The target was a cyanovirin-N domain-containing protein from Mortierellaceae.

Target sequence: MAGNFTSSCRNMKLIDGHILYAECRDFQGEWFQSTLDLDEHLGNDNGVFRWYDKNFSHSAEDVRLVDGGTIAAKLRRWSDQQWESSSVSLNNMITNNDGRLEFSEF

Starting nanobody binder, numbered sequentially along the chain: QVQLVESGGGLVQPGGRLRLSCAASGFTFSIYAMQWYRQSPGTERELVAAISSTGSGSDYGDSVKGRFTISRDNAKTTVYLEMNSLKPEDTATYYCSAFIKRRDYWGRGTQVTVSS

In silico complex, binder last:
């Protein structure tokens, strides 16, 4: 519901495995480069991505962006130290606010 | 410089108790989970217990469930292992461990010997 940045952004990629980059259109139709550090908003809850958490990349491997809008990785479980393949749609929480990527606040 | 320093090991009789401590430094302790492992000569290192960053969740190896308790004090940057009802098969070097920014860190270990 909140988010949906992919509808008005293009050229999505990950920088250093945790920084989302996109070119985002503002209200005037102009395109701006924008970044958002996903480590500020996304964590690893024992092998599953968790919003309103931090630092997922500290315990992740094989981090990649799928179809420009889904982050996928192997996440380490603290309980047994095994790796779990996990993914989450960034459209769930990331929005384009007038050319800027932002985490959706409630 | 991540450092993990275990202490509290020793010689104890079967049925006895020990409390291990692991003093941690060089990283933000409160945001990382912690683990205890053990290893006997000729065996693979085995996970004994794990605790979440806040201490709200814990898990144990099958051989120690009900006898060992992991805990942490984030203000003292220390993780503990309370070992009760000790058996000769618990004899091992015990290691404190953390996975920090995609690297495993280990202490030097503390020896626990359970023998009559």
């Amino acid at each position: 519901m909140a988010g949906n940045f992919t509808s008005s952004c293009r050229n999505m990629k990950l920088i250093d495995g945790h920084i989302l980059y996109a070119e985002c259109r503002d209200f005037q139709g102009e395109w701006f480069q924008s970044t958002l550090d996903l480590d500020e908003h996304l964590g690893n809850d024992n092998g599953v991505f968790r919003w309103y958490d931090k630092n997922f990349s500290h315990s992740a491997e094989d981090v990649r962006l799928v179809d420009g809008g889904t982050i996928a990785a192997k996440l380490r479980r603290w309980s047994d130290q095994q790796w779990e393949s996990s993914s989450v749609s960034l459209n769930n929480m990331i929005t384009n606010n007038d050319g800027r990527l932002e985490f959706s606040e409630f | 410089q991540v450092q993990l320093v275990e202490s509290g090991g020793g010689l104890v009789q079967p049925g006895g108790r020990l409390r291990l401590s692991c003093a941690a430094s060089g990283f933000t302790f409160s945001i990382y989970a912690m683990q205890w492992y053990r290893q006997s000569p000729g065996t693979e290192r085995e996970l004994v217990a794990a605790i979440s960053s806040t201490g709200s969740g814990s898990d144990y190896g099958d051989s120690v469930k009900g006898r060992f308790t992991i805990s942490r004090d984030n203000a003292k940057t220390t993780v503990y292992l309370e070992m009760n009802s000790l058996k000769p098969e618990d004899t091992a070097t015990y290691y404190c461990s953390a996975f920090i920014k995609r690297r495993d860190y280990w202490g030097r270990g503390t020896q626990v010997t359970v023998s009559s």

All structures and binding outcomes described here were predicted from modeled complexes, and none was measured.

The first variant carried G57E in CDR2 of the binder, where the glycine had only grazed W78, a loop residue of the target. When this mutation was introduced, predicted binding held about steady, and the starting design remained the template. E57 packed against W78, and binder Q35 gained a hydrogen bond to the backbone of that tryptophan. However, the new carboxylate also lay near target D45, and repulsion between the like charges may have offset the added contact.

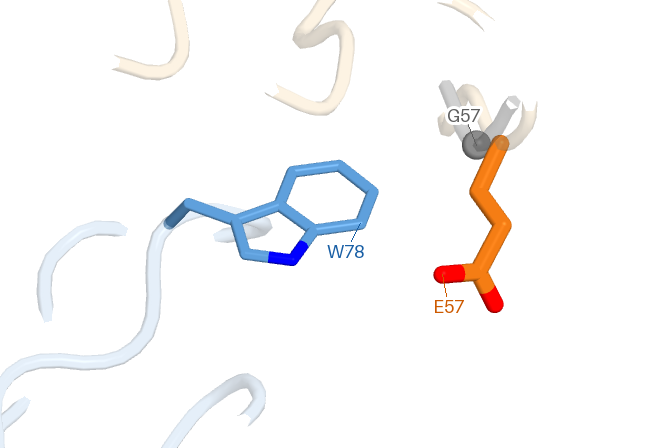
Close-up of G57E beside target W78, with the old side chain in gray, the new one in orange and target residues in blue. Here and below, any dashes link polar atoms that lie close in one sampled model; only those that persist from model to model count as bonds in the text.

The next variant paired that mutation with another in CDR2, giving S52N/G57E. Binder S52 had packed against target W78, while G57 had made only marginal contact with it. With both mutations in place, the binder was predicted to outperform the template and took its place. N52 and E57 each packed against W78, with E57 still close to target D45. Since G57E alone had been neutral, the gain probably depended on S52N, either by itself or together with the glutamate. The somewhat larger amide may have fitted the indole better than serine did, although no new hydrogen bond appeared.

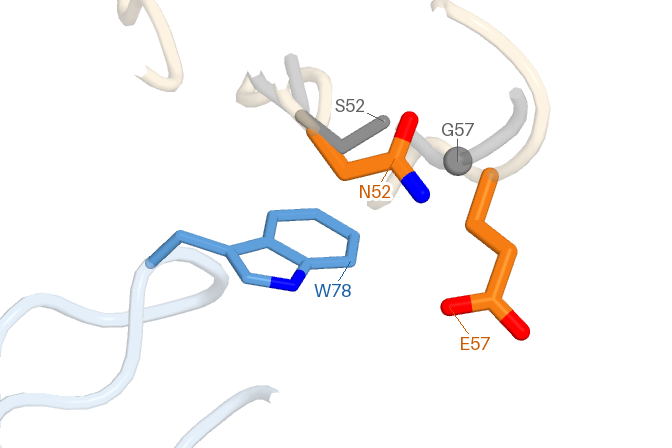
Close-up of S52N/G57E with target W78.

A33W replaced a CDR1 alanine that had also rested against target W78. Upon this mutation, the complex was predicted to form about as readily as before, and the alanine was retained. W33 reached target S59 and R76 in addition to W78, and binder L47 picked up contact with target Q81. The site evidently had room for a large ring, but the broader contact brought no clear benefit, perhaps because binder F99 already covered S59 and R76.

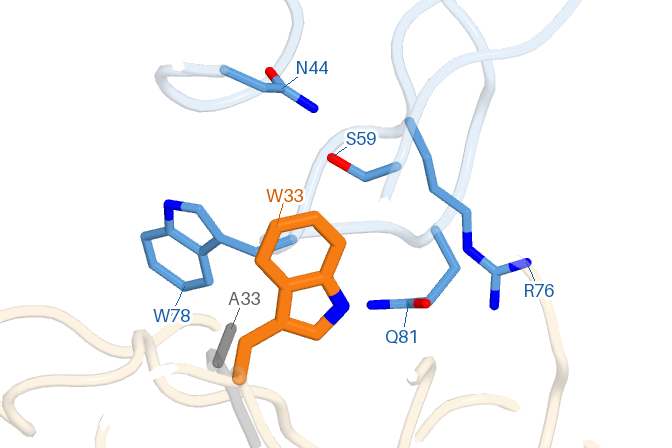
Close-up of A33W with target N44, S59, R76, W78 and Q81.

E57R/F99V reversed the charge of the binder residue lying against target W78 and near D45, and shortened the CDR3 phenylalanine that had packed against target S59, R76 and W83. Predicted affinity dropped sharply, and the template was kept. The variant could not be placed on the target with confidence, so its contacts were unknown. Valine would be expected to lack the reach and flat face with which phenylalanine spanned this patch, though a contribution from E57R could not be excluded.

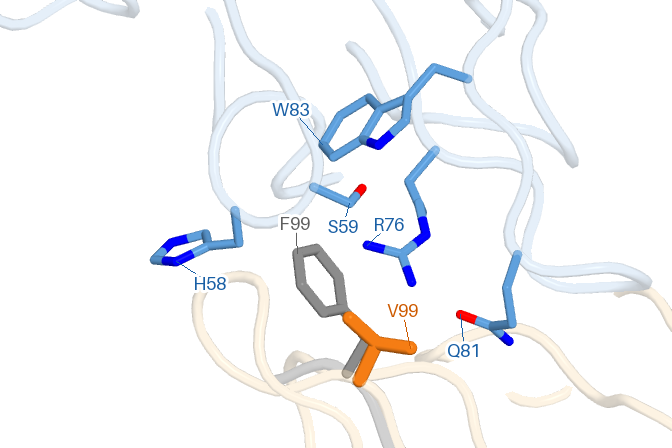
Close-up of F99V with target H58, S59, R76, Q81 and W83.

In A33P/S58A, the binder's CDR1 alanine had packed against target W78, and its CDR2 serine had just brushed the same residue. This variant was predicted to bind better and became the template. P33 packed against W78 and A58 remained peripheral, while binder Q35 lost its hydrogen bond to target Q81. The contacts therefore offered no clear explanation. Proline may have stiffened CDR1 while presenting a compact ring to the indole, but the effects of the two mutations were not separated.

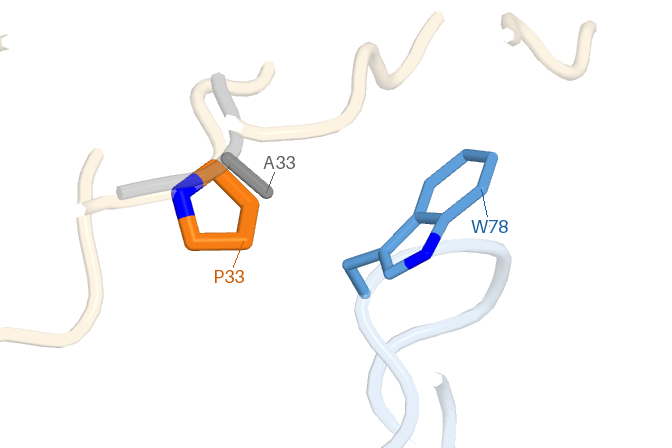
Close-up of A33P with target W78.

N52F/D59V placed hydrophobic side chains at two polar CDR2 positions, where binder N52 had packed against target W78 and binder D59 against target S79. When the pair was introduced, modeled binding became much weaker, and neither mutation was carried forward. No reliable binding arrangement emerged. A phenyl ring may have been too bulky for the space beside W78, or the target's serine may have been better suited by aspartate than by valine.

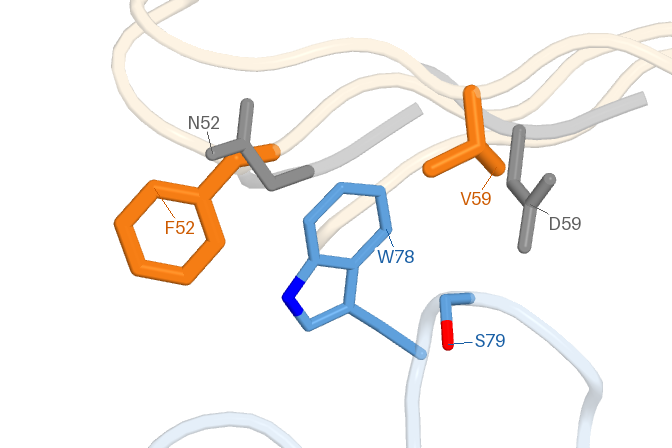
Close-up of N52F/D59V with target W78 and S79.

Y32E altered a CDR1 tyrosine that had both hydrogen-bonded to and packed against H58, in a helical segment of the target. With glutamate in place, the binder underperformed the template in the prediction and was set aside. E32 made no persistent contact with the target. Although a carboxylate can pair with histidine, the shorter side chain apparently could not reproduce the tyrosine's combination of an aromatic face and a hydroxyl held at the far end of the ring.

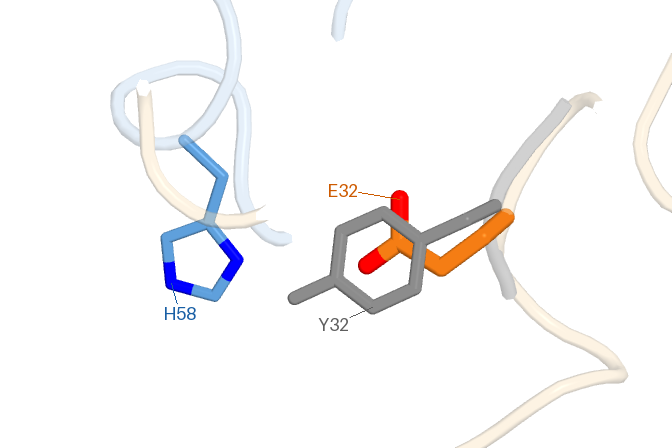
Close-up of Y32E with target H58.

N52Y/R102D changed the binder asparagine lying against target W78 and a CDR3 arginine that had packed against target H58, with which it also shared a hydrogen bond between backbones. Upon these mutations, the complex was predicted to form far less readily, and the template stood. The modeled orientation was too uncertain for contacts to be assigned. Tyrosine may have crowded position 52, as suspected for phenylalanine. Aspartate could in principle have kept the backbone bond, but it would have given up the long arginine side chain and reversed its charge. Either mutation could have been responsible.

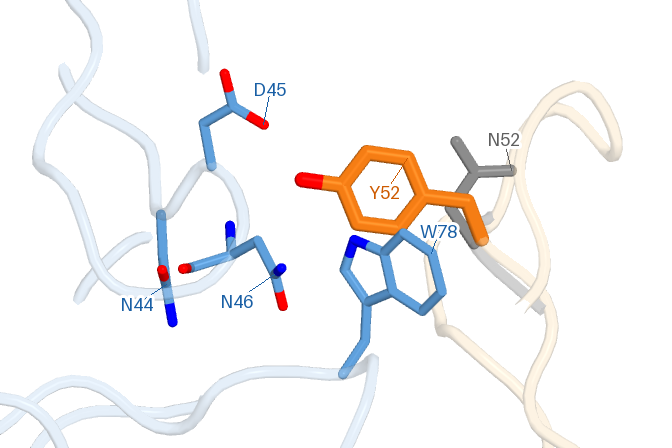
Close-up of N52Y, with the variant overlaid on the earlier design's pose, showing target N44, D45, N46 and W78.

Y32G/R102M changed two binder residues that had each packed against target H58 and hydrogen-bonded to it, R102 doing so through its backbone. Computed affinity fell steeply, and the variant was discarded. G32 had no lasting contact with the target, whereas M102 kept the backbone bond to H58 and packed against target S59, E61 and W83.

The binder also shifted on the target. Its F29 now packed against target H58, and its S30 and Y37 formed hydrogen bonds to target N55 and Q81, respectively. Meanwhile, binder Q35, L47 and A50 lost their respective packing against target Q81, D80 and S79. The new contacts evidently did not compensate. Loss of the tyrosine was a plausible cause in light of Y32E, but R102M may have contributed to the displacement.

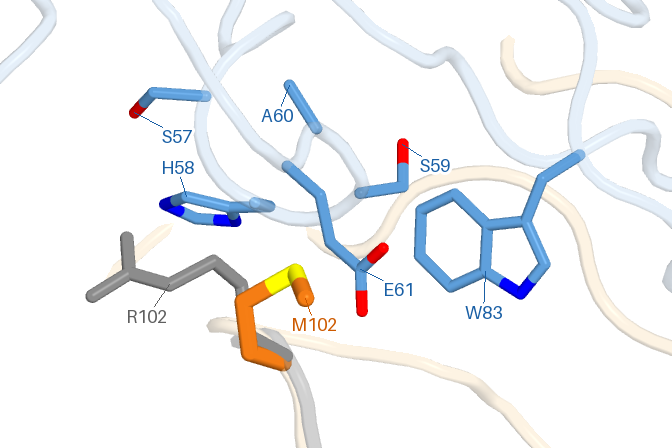
Close-up of R102M with target S57, H58, S59, A60, E61 and W83.

Y32F/E57Q removed the hydroxyl from the binder tyrosine bonded to target H58 and neutralized the binder glutamate packed against target W78. This variant was predicted to bind much worse and was dropped. Q57 still packed against W78, but F32 made only glancing contact with H58 and no hydrogen bond. The visible change pointed to the hydroxyl, which may have held the ring against the histidine. However, the loss exceeded that seen with Y32E alone, so E57Q may also have mattered.

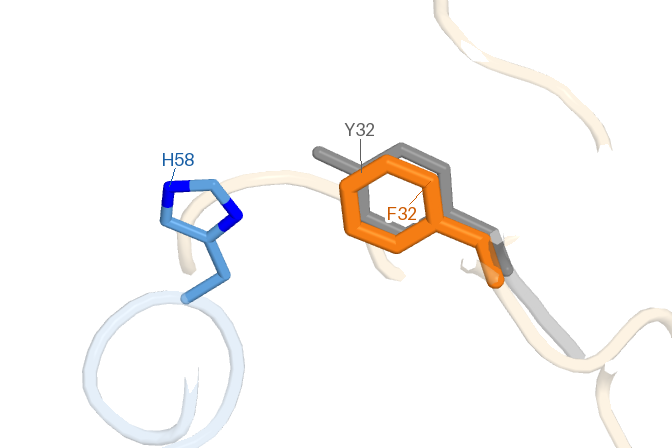
Close-up of Y32F with target H58.

K101I replaced a CDR3 lysine that had packed against target H58. When isoleucine was introduced, predicted binding tightened, and the variant became the new template. I101 packed against the same histidine. Because the lysine had formed no salt bridge, its charge was probably dispensable, and a compact, branched side chain may have offered the imidazole a better-defined nonpolar surface.

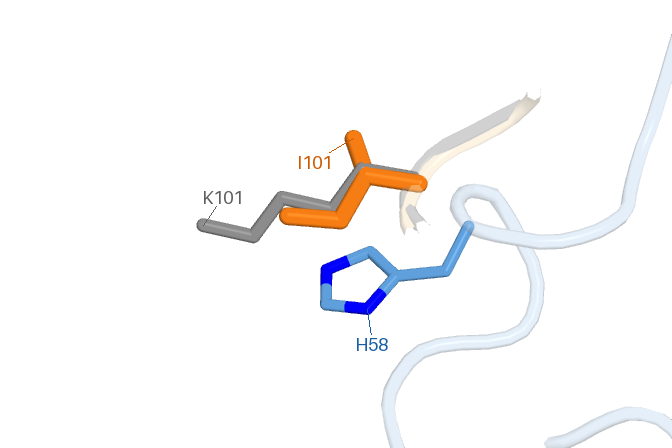
Close-up of K101I with target H58.

F99K put a flexible, charged side chain in place of the binder ring that had packed against target S59, R76 and W83. With lysine in place, the binder was predicted to fall far short of the template, which was retained. No dependable model of the complex was obtained. As a single mutation, this variant showed that position 99 was itself critical to the prediction. Lysine presumably lost the aromatic packing and brought a positive charge near target R76, the salt-bridge partner of binder D104.

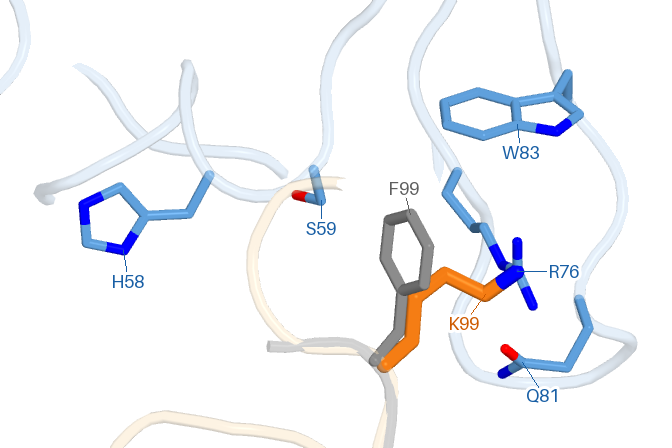
Close-up of F99K, with the variant superimposed on the earlier design's pose, showing target H58, S59, R76, Q81 and W83.

I100V shortened a CDR3 residue that had made no sustained contact with the target. Upon this mutation, the modeled complex formed about as readily as that of the template, and isoleucine was kept. V100 likewise stayed clear of the target. Although flanked by two contact residues, this position apparently tolerated the loss of one carbon, with valine preserving the branched, hydrophobic character.

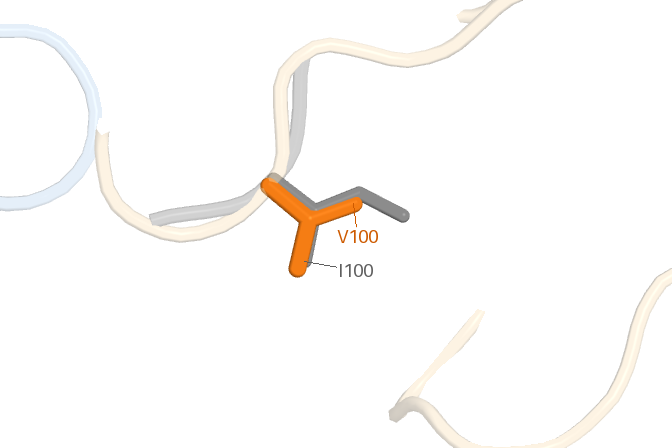
Close-up of I100V, with no target residue near enough to be drawn.

I101M exchanged the binder isoleucine lying against target H58 for an unbranched hydrophobic residue. Predicted affinity went down, and the template was unchanged. M101 still packed against H58, so the contacts alone did not account for the difference. Both methionine and lysine are long and flexible, and both fared worse than isoleucine, suggesting that branching and rigidity mattered here beyond hydrophobicity.

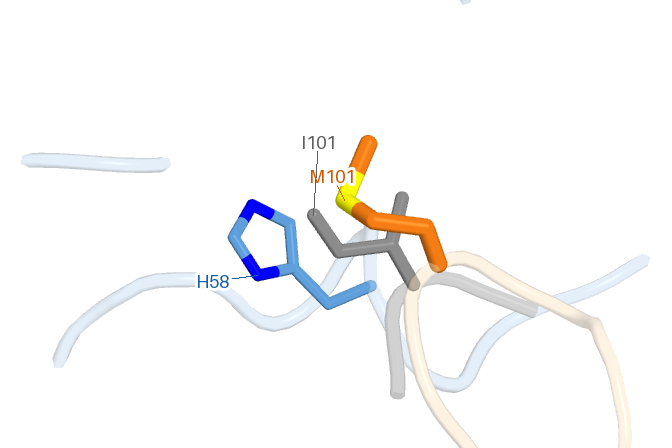
Close-up of I101M with target H58.

N52S/F99G restored the binder's original serine where asparagine had packed against target W78, and removed the side chain that had spanned target S59, R76 and W83. The variant was predicted to bind far worse and was not pursued. Its position on the target could not be established. Serine at position 52 had supported a defined complex in the starting design, so F99G was the likelier main cause. Glycine would have left the patch uncovered and made CDR3 more flexible.

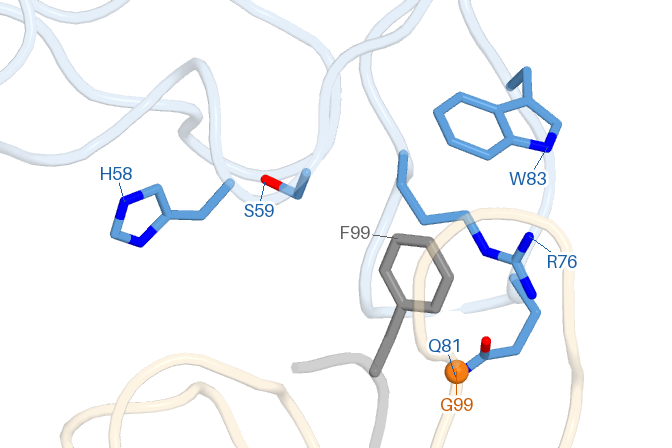
Close-up of F99G with target H58, S59, R76, Q81 and W83.

I51Y/N52M altered adjacent CDR2 residues, of which I51 had scarcely reached target W78 and N52 had packed against it. When both were introduced, computed binding loosened greatly, and the template was kept. Again, no trustworthy arrangement was found. Methionine may have been too long for position 52. Alternatively, tyrosine may have distorted the base of CDR2, since the isoleucine at this position usually points into the nanobody core.

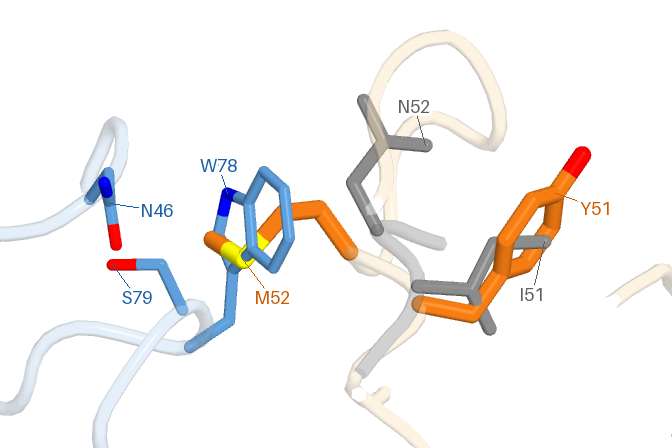
Close-up of I51Y/N52M, with the variant overlaid on the earlier design's pose, showing target N46, W78 and S79.

The best design overall carried A33P/S52N/G57E/S58A/K101I. It was predicted to bind far better than the starting nanobody, and its interface was modeled with confidence.

Final binder sequence: QVQLVESGGGLVQPGGRLRLSCAASGFTFSIYPMQWYRQSPGTERELVAAINSTGSEADYGDSVKGRFTISRDNAKTTVYLEMNSLKPEDTATYYCSAFIIRRDYWGRGTQVTVSS

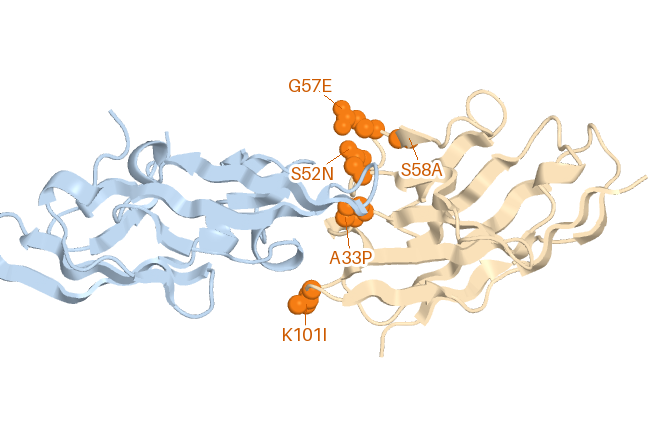
The whole final complex, with the target in pale blue, the binder in pale orange and the side chains that differ from the start as orange spheres.

Taken together, the predictions favored a binder that engaged three neighboring parts of the target. At target H58, they favored tyrosine at binder position 32, supplying both ring and hydroxyl, and a compact, branched isoleucine at 101. Binder R102 added a backbone hydrogen bond to H58 and a hydrogen bond to the backbone of target S57, although its side chain was never tested in isolation. Across target S59, R76 and W83, they favored the aromatic ring of binder F99, accompanied by the salt bridge from binder D104 to R76. Around target W78, the preferred design presented small or medium side chains, namely P33, A50, N52 and E57. Binder A50 and D59 met target S79, while L47 and Q35 met target D80 and Q81, respectively.

The predictions disfavored small or positively charged residues at binder position 99, loss of the tyrosine at 32, and long, flexible side chains at 101. Larger residues at 52 also appeared unfavorable, though each was tested alongside another mutation. Neither tryptophan at 33 nor valine at 100 offered a clear advantage, and added contacts alone did not reliably improve predicted binding.